A minibinder for a bacterial polymerase beta nucleotidyltransferase domain-containing protein: effects of interface mutations

The target is a polymerase beta nucleotidyltransferase domain-containing protein from Bacteria.

Target sequence: MSAMGPFSPDQEKILKSSGIEAVYLFGSRAQGKEGPLSDYDYAVLTKDKGHSKGDPLYEKLYDVFCEISPRTLENDVIDIVFLRDAGLELQFHVIRYGQVLADFDPKSRLRYEAQTTLLYCDYRPILDEFDKTILQRL
Starting binder sequence, the first template: MEEIEELLEEILEEAEDENDEEALFVAFLVEAFLKRESNNPISKERKKQKKENISDMLDNFIRIAKRRGNSLAKKFEKLKKLLFS

Computed backbone of the complex, before any changes:
Amino acid sequence: MSAMGPFSPDQEKILKSSGIEAVYLFGSRAQGKEGPLSDYDYAVLTKDKGHSKGDPLYEKLYDVFCEISPRTLENDVIDIVFLRDAGLELQFHVIRYGQVLADFDPKSRLRYEAQTTLLYCDYRPILDEFDKTILQRL
Amino acid sequence: MEEIEELLEEILEEAEDENDEEALFVAFLVEAFLKRESNNPISKERKKQKKENISDMLDNFIRIAKRRGNSLAKKFEKLKKLLFS
């Protein structure tokens, strides 16, 4: 039995049909630094830009991610970021420190990560972070 | 330049066929580098730094690919020589 992401087949169908290419967990929980009250920070990779919290897609994702997130408080346990619409530093943070929970289009995800990493390194000489992202399988 | 693009396409096809995500990522890095080089009117110093960064990443990947017996190591070596020779 393979190690699986947290989504059921029905949830994966919803995510794929909504144009989601990949899902990441980031923030304190992805880094093992969480406390009992820490939020679940999710980032989603979509094919195109132009998404925000006002997008009907946001509510759909919120419902899905609530089903997989243990709640410690009733309010504000879940935060969702549309990755292509985030600032460059947050995008790189997710790529560097995040954990891929679902990967529906690996080619698109890897191209996105490479493009974003190279762009970030043009402004920040962080070559070692590059190697860690690619070579964690050493 | 045409030779570089042809080799890069060969690498991408082979890496995709083998589901070699590390090779795909490095090939996409080179792809992004080539596209930005043509579109980025920056100083000689910044161009040199970007070349060094990509060269170092290629060296690291090639070293690991050879250690693991990865069939793409030779093609990435050729790619690096075409880019930086």

Every structure and every binding outcome described here is computed, inferred from a model's own score for the interface, and none has been measured.

1. Trial 1 combines E21->Y/N60->Y. In the template, E21 on the binder's second helix forms a salt bridge with target R109 and packs against target L110, but it also lies near target D103, which carries the same charge. N60, on the third helix, hydrogen-bonds to target D131. In our computational screen, E21->Y/N60->Y is predicted to leave binding about unchanged. Y21 now packs on target P106 and L110, Y60 packs on target L135, and the binder shifts in its modelled pose. Possibly the new nonpolar contacts offset the polar ones given up. The template stays as it was.

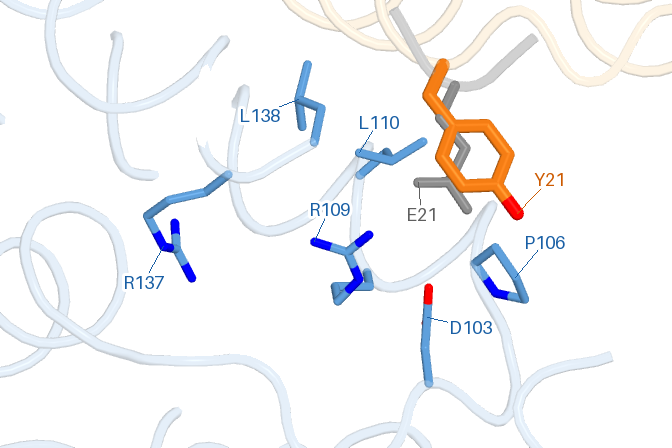
Close-up of E21->Y on the binder, with the old side chain in gray, the new one in orange and target residues D103, P106, R109, L110, R137 and L138 in blue. These views use one predicted model apiece and draw its polar contacts as dashes; the discussion ignores those that don't recur across predictions.

2. Trial 2 combines F25->Y/N53->V. F25, on the second helix, packs against target E113, A114, T117 and I134. N53, on the third helix, makes only slight contact with target L127. With F25->Y/N53->V, the association of this binder with the target seems to improve in the model. Y25 keeps its contact with target E113 and A114 and adds L110 and R137, while V53 packs on target I134. The likely reason is that a nonpolar side chain at 53 suits a nonpolar neighbor better than asparagine does, though the two mutations are not separated. Both are carried into the new template.

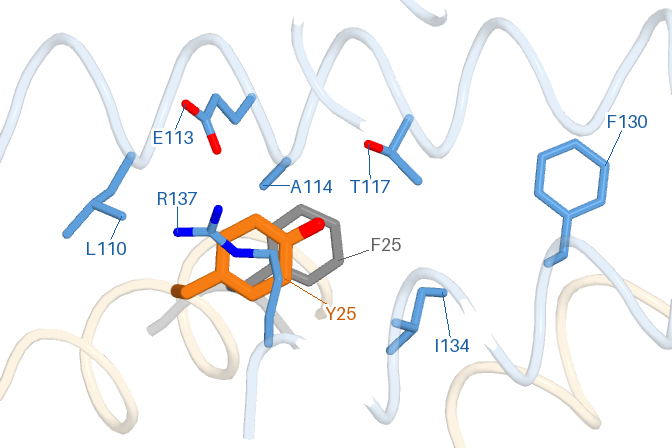
Close-up of F25->Y on the binder, with target residues L110, E113, A114, T117, F130, I134 and R137.

3. Trial 3 combines K50->L/A73->L. K50, on the third helix, packs on target L118 and forms a salt bridge with target D122. A73, on the fourth helix, has no steady contact with the target. If K50->L/A73->L is applied to the binder, binding is expected to go down. L50 only grazes target L118 and D122, and L73 still finds no partner on the target. The loss of a positive charge facing an aspartate probably matters here. The template is kept.

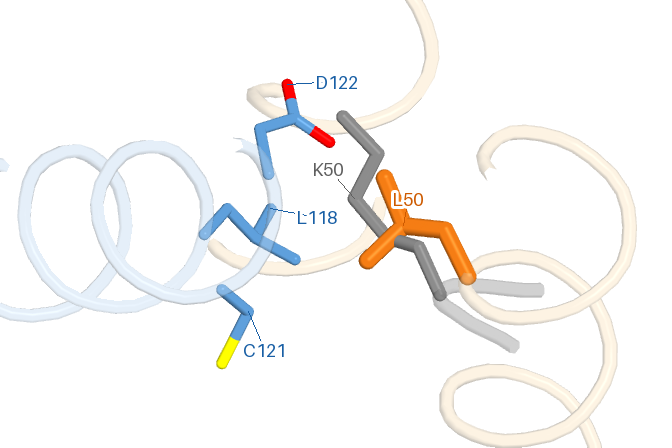
Close-up of K50->L on the binder, with target residues L118, C121 and D122.

4. Trial 4 combines L24->Y/Y25->W, two neighbors on the second helix. L24 packs on target L110; Y25 packs on target L110, E113, A114 and R137. When L24->Y/Y25->W is modeled, the complex with the target is strongly destabilized. The prediction no longer settles on a reliable placement of the binder, so there are no new contacts to interpret. One plausible reading is that the added bulk at two adjacent positions is too much for this surface, but neither mutation can be blamed alone. The template is kept.

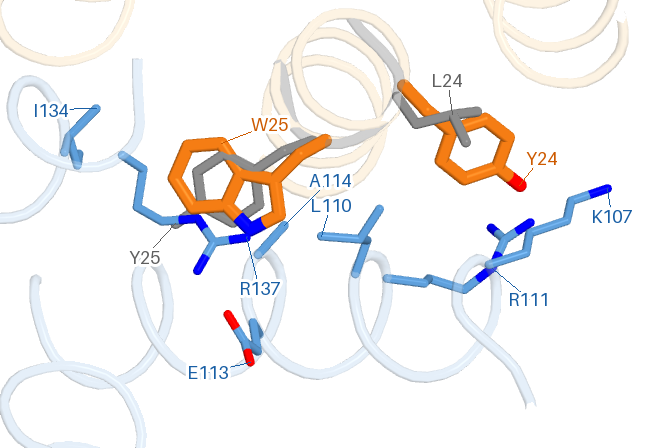
Close-up of Y25->W/L24->Y, with the variant laid onto the earlier design's pose and target residues K107, L110, R111, E113, A114, I134 and R137.

5. Trial 5 combines E31->W/N40->T/V53->M. E31, on the second helix, forms a salt bridge with target R111. N40, in a loop, lightly touches target D122 and Y123. V53 packs on target I134. With E31->W/N40->T/V53->M, the predicted affinity of the binder for the target falls. W31 has no steady contact with the target, T40 grazes only target Y123, and M53 packs on target C121 instead of I134. Replacing an acid that pairs with an arginine by an uncharged side chain is a likely part of the cost. The template is kept.

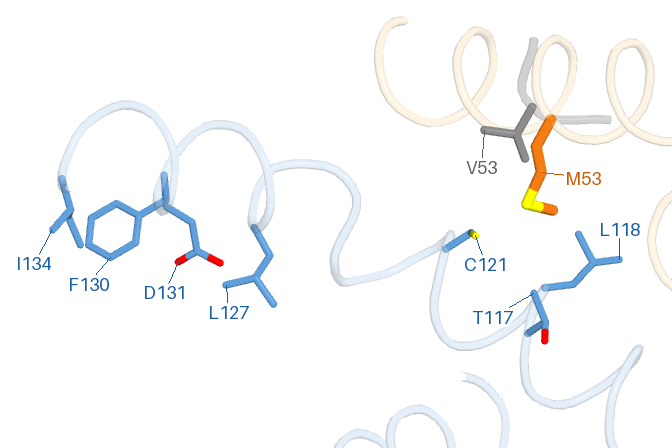
Close-up of V53->M on the binder, with target residues T117, L118, C121, L127, F130, D131 and I134.

6. Trial 6 combines A27->I/K50->L. A27, on the second helix, has no steady contact with the target, and K50 again starts from its salt bridge with target D122 and its packing on target L118. In our computational screen, A27->I/K50->L is predicted to weaken binding by a large margin. L50 packs on target F130 rather than L118, while I27 remains without a target contact. The binder's R36 now packs on target D122, yet V26 and M57 both lose target L138. The lost lysine charge may again contribute, but the size of the drop is not explained by these contacts. The template is kept.

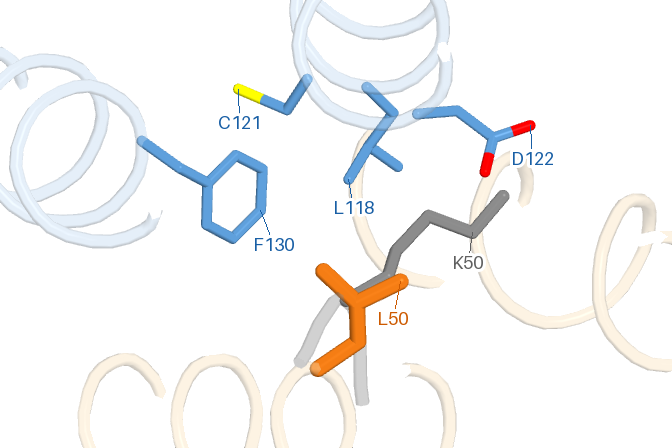
Close-up of K50->L on the binder, with target residues L118, C121, D122 and F130.

7. Trial 7 combines N40->R/K50->N. N40 lightly touches target D122 and Y123, and K50 holds the same contacts with target L118 and D122 as before. With N40->R/K50->N, the association of this binder with the target seems to deteriorate in the model. N50 hydrogen-bonds to target D122 but no longer packs on L118, and R40 only grazes target Y123. Asparagine is shorter than lysine and uncharged, so it probably replaces only part of what lysine supplied. The template is kept.

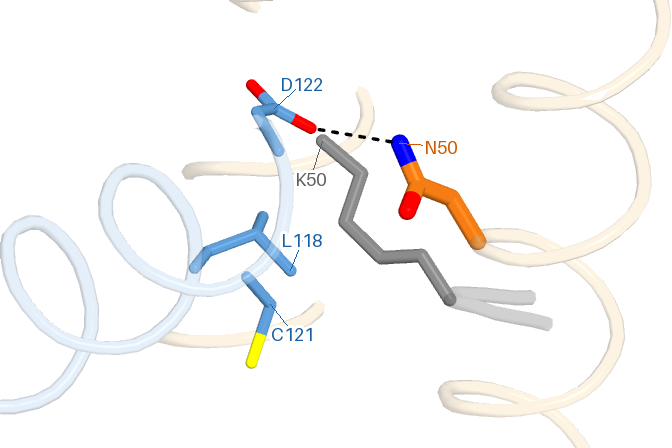
Close-up of K50->N on the binder, with target residues L118, C121 and D122.

8. Trial 8 combines E37->D/Q49->R/K50->L. E37, on the second helix, and Q49, on the third, have no steady contact with the target. K50 is the lysine that packs on target L118 and pairs with target D122. If E37->D/Q49->R/K50->L is applied to the binder, binding is expected to go up. L50 packs on target L118, C121 and D122; R49 hydrogen-bonds to the backbone of target C121 and D122; and the binder's R46 forms a salt bridge with target D122. D37 still has no target contact. A likely reading is that leucine at 50 pays off once arginines nearby supply the positive charge. All three mutations enter the new template.

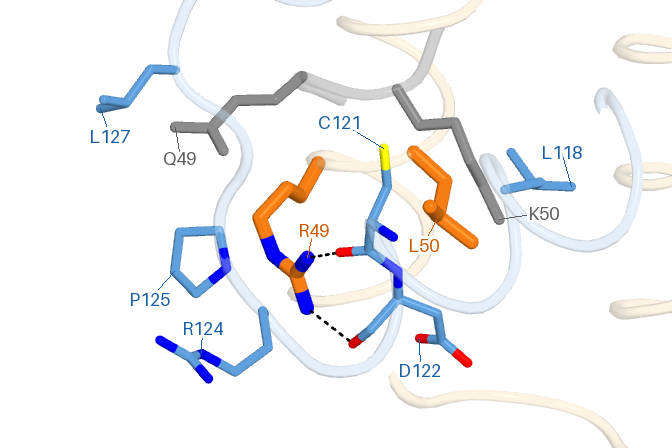
Close-up of K50->L/Q49->R on the binder, with target residues L118, C121, D122, R124, P125 and L127.

9. Trial 9 combines E22->A/E77->Q. E22, on the second helix, lightly touches target L135 and L138, and E77, on the fourth, has no steady contact with the target. When E22->A/E77->Q is modeled, the complex with the target is destabilized. A22 touches the same two leucines just as lightly, and Q77 still has no partner. Elsewhere, the binder's D56 gains a salt bridge with target K132, while R49 loses its hydrogen bond to the backbone of target D122. These mixed changes do not account for the result. The template is kept.

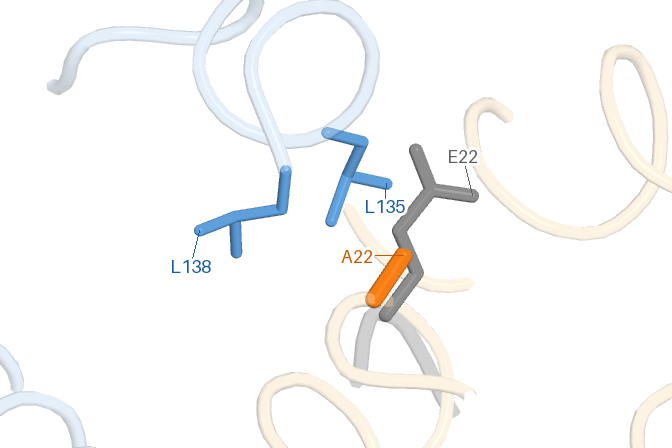
Close-up of E22->A on the binder, with target residues L135 and L138.

10. Trial 10 combines E31->S/R36->Y/L50->I. E31 pairs with target R111, and R36, also on the second helix, pairs with target D122. L50 packs on target L118, C121 and D122. With E31->S/R36->Y/L50->I, the predicted affinity of the binder for the target falls sharply. No dependable pose emerges, so the new side chains cannot be assigned contacts. Two charged partners of the target are removed at once, which may be the reason, although the trial does not separate them from L50->I. The template is kept.

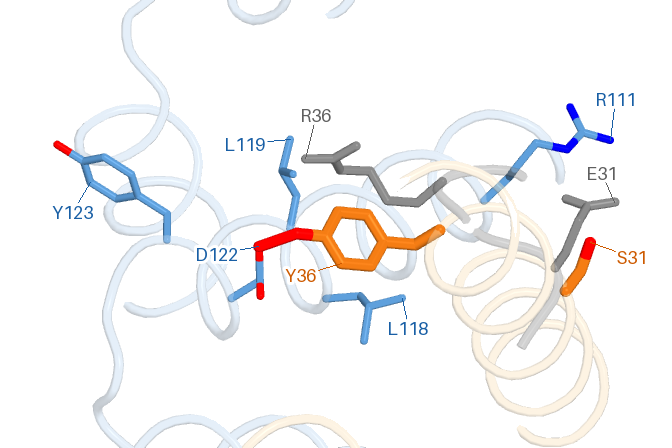
Close-up of R36->Y/E31->S on the binder, with target residues R111, L118, L119, D122 and Y123.

11. Trial 11 combines E21->W/A32->V/K35->S, all on the second helix. E21 has its salt bridge with target R109, its packing on target L110 and its like-charged neighbor, target D103. A32 packs on target Q115 and L118, and K35 has no steady target contact. In our computational screen, E21->W/A32->V/K35->S is predicted to weaken binding by a large margin. W21 packs on target P106 and L110, just as tyrosine does there in trial 1, and V32 keeps the contacts of A32. S35 still touches nothing steadily. R49 and L50 each lose a contact with target D122, but the contacts leave most of the drop unexplained. The template is kept.

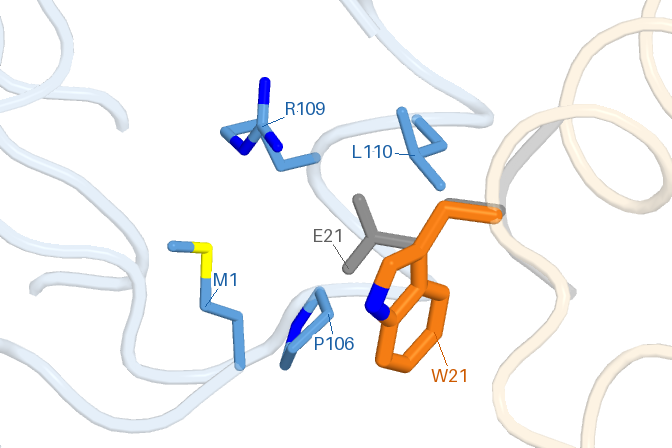
Close-up of E21->W on the binder, with target residues M1, P106, R109 and L110.

12. Trial 12 combines R36->M/D56->K/M57->F. R36 forms a salt bridge with target D122. D56, on the third helix, lies near target D128, a like charge, and its neighbor M57 packs on target D131. With R36->M/D56->K/M57->F, the association of this binder with the target seems to improve in the model. M36 packs on target L118 and L119, K56 lightly touches target L127 and D128, and F57 packs on target L135. The likely reason is a better match of polarity, with nonpolar side chains meeting leucines, but the three mutations share the credit. All three enter the new template.

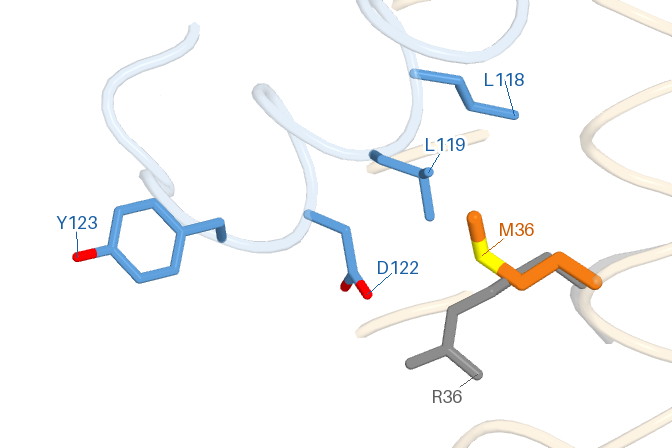
Close-up of R36->M on the binder, with target residues L118, L119, D122 and Y123.

13. Trial 13 combines L29->V/L50->V/R63->N. L29, on the second helix, packs on target A114; L50 packs on target L118, C121 and D122; R63, on the third helix, has no steady target contact. If L29->V/L50->V/R63->N is applied to the binder, binding is expected to go down by a large margin. V29 still packs on target A114, but V50 keeps only target D122. N63 remains without a target contact. Valine is smaller than leucine, which probably explains the contacts lost at 50. The template is kept.

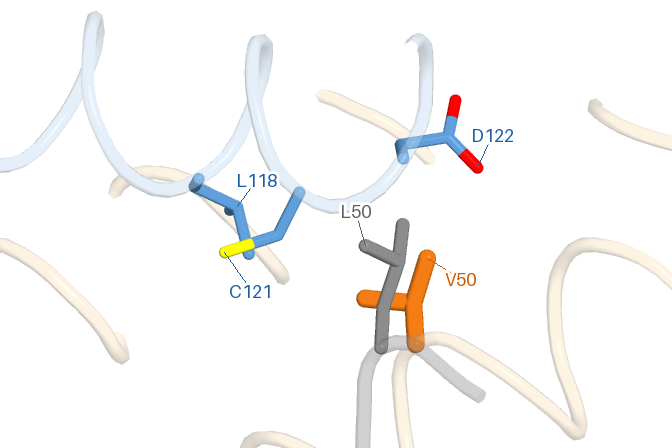
Close-up of L50->V on the binder, with target residues L118, C121 and D122.

14. Trial 14 combines F33->Y/M36->Q, both on the second helix. F33 lightly touches target L118, and M36 packs on target L118 and L119. When F33->Y/M36->Q is modeled, the complex with the target is destabilized. Y33 touches target L118 as lightly as before, while Q36 now only brushes the two leucines. A polar glutamine is probably a poorer match than methionine for this nonpolar pair. The template is kept.

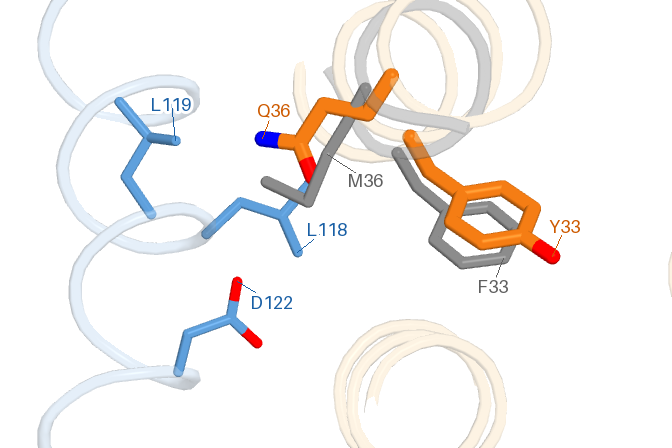
Close-up of M36->Q/F33->Y on the binder, with target residues L118, L119 and D122.

15. Trial 15 combines K35->E/E52->S/S85->N. K35, on the second helix, and S85, in the loop at the chain's end, have no steady target contact; E52, on the third helix, lightly touches target L127. With K35->E/E52->S/S85->N, the predicted affinity of the binder for the target stays about where it was. E35 lightly touches target Q115, S52 loses its slight contact, and N85 gains none. F57 adds packing on target L138. The small effect is probably what one would expect of side chains so little engaged with the target. The template is kept.

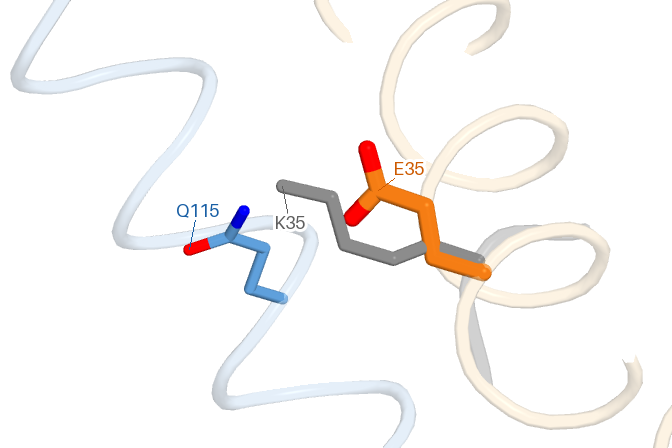
Close-up of K35->E on the binder, with target residue Q115.

16. Trial 16 combines L29->F/F33->Y. L29 packs on target A114, and F33 lightly touches target L118. In our computational screen, L29->F/F33->Y is predicted to weaken binding. F29 packs on target A114, T117 and L118, a wider set than leucine has, and Y33 is little changed. However, E21 loses its salt bridge with target R109 and Y25 its hydrogen bond to target T117. The larger phenylalanine possibly gains its own contacts at its neighbors' expense. The template is kept.

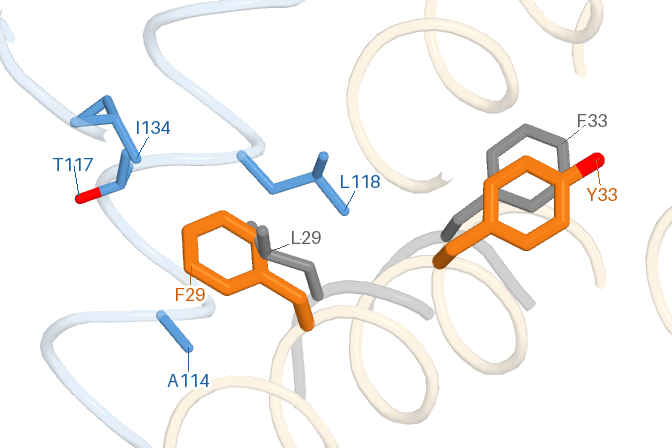
Close-up of L29->F/F33->Y on the binder, with target residues A114, T117, L118 and I134.

17. Trial 17 combines Y25->D/R49->P/F57->R. Y25 packs on target E113, A114, I134 and L138 and hydrogen-bonds to target T117. R49 packs on target P125, and F57 packs on target L135. With Y25->D/R49->P/F57->R, the association of this binder with the target seems to deteriorate badly in the model. No trustworthy pose remains from which to read new contacts. An acid at 25 would sit among nonpolar target residues and near the like-charged E113, a probable handicap, but the other two mutations may matter as much. The template is kept.

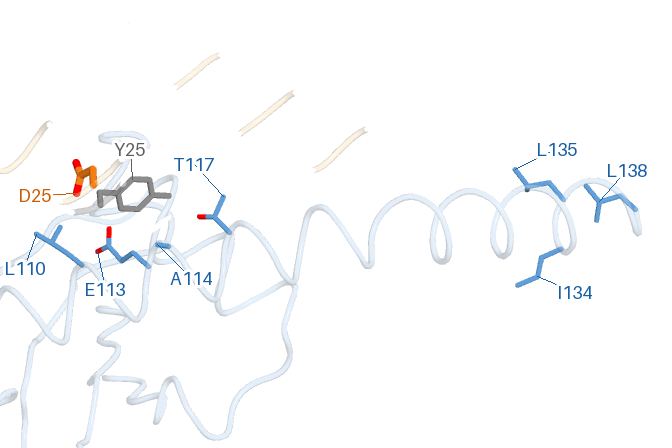
Close-up of Y25->D on the binder, with target residues L110, E113, A114, T117, I134, L135 and L138.

The best design overall is therefore the template set in trial 12. It carries F25->Y, N53->V, E37->D, Q49->R, K50->L, R36->M, D56->K and M57->F, and it is predicted to bind far better than the starting design.

Final binder sequence: MEEIEELLEEILEEAEDENDEEALYVAFLVEAFLKMDSNNPISKERKKRLKEVISKFLDNFIRIAKRRGNSLAKKFEKLKKLLFS

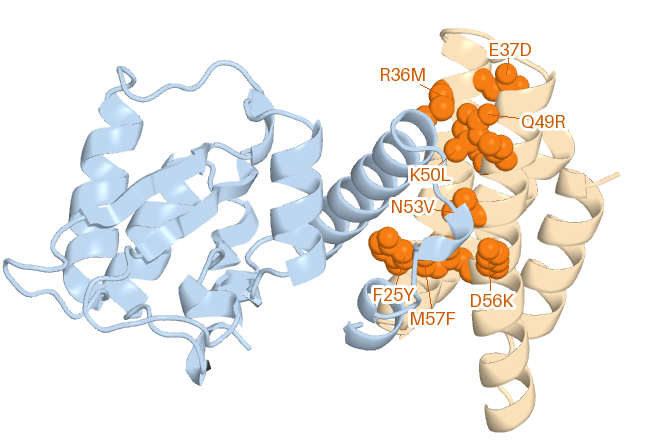
The whole final complex, with the target in pale blue, the binder in pale orange and the side chains that differ from the start shown as orange spheres.

What this target wants, as far as the predictions show, is a mostly nonpolar face on the binder's second and third helices, with charges at a few fixed points. On the second helix, position 25 favors tyrosine, set against target E113, A114, T117 and I134; the trials with tryptophan or aspartate there fare far worse, each alongside other mutations. Position 29 favors leucine, since both the smaller valine and the larger phenylalanine appear in weakened designs. Position 36 favors methionine over target L118 and L119, and glutamine looks like a poor substitute.

On the third helix, position 50 is the most dependent on its surroundings. Leucine there accompanies a loss in two trials and a gain in the one that also brings arginine to 49, so it is best paired with positive charge near target D122, from R46 and R49. Shorter or branched replacements at 50 appear only in weakened designs. Valine at 53 and phenylalanine at 57 suit the nonpolar target residues around them.

Among the charges, E31 opposite target R111 seems worth keeping, as both trials that remove it predict weaker binding. E21 is less clear: tyrosine is tolerated, while tryptophan appears in a much weaker design. The predictions advise against acids facing target D122 or D128, polar side chains over the target's leucines, and extra bulk where the helices already fit closely. Because nearly every lesson comes from mutations made together, each is best tested singly before it is relied upon.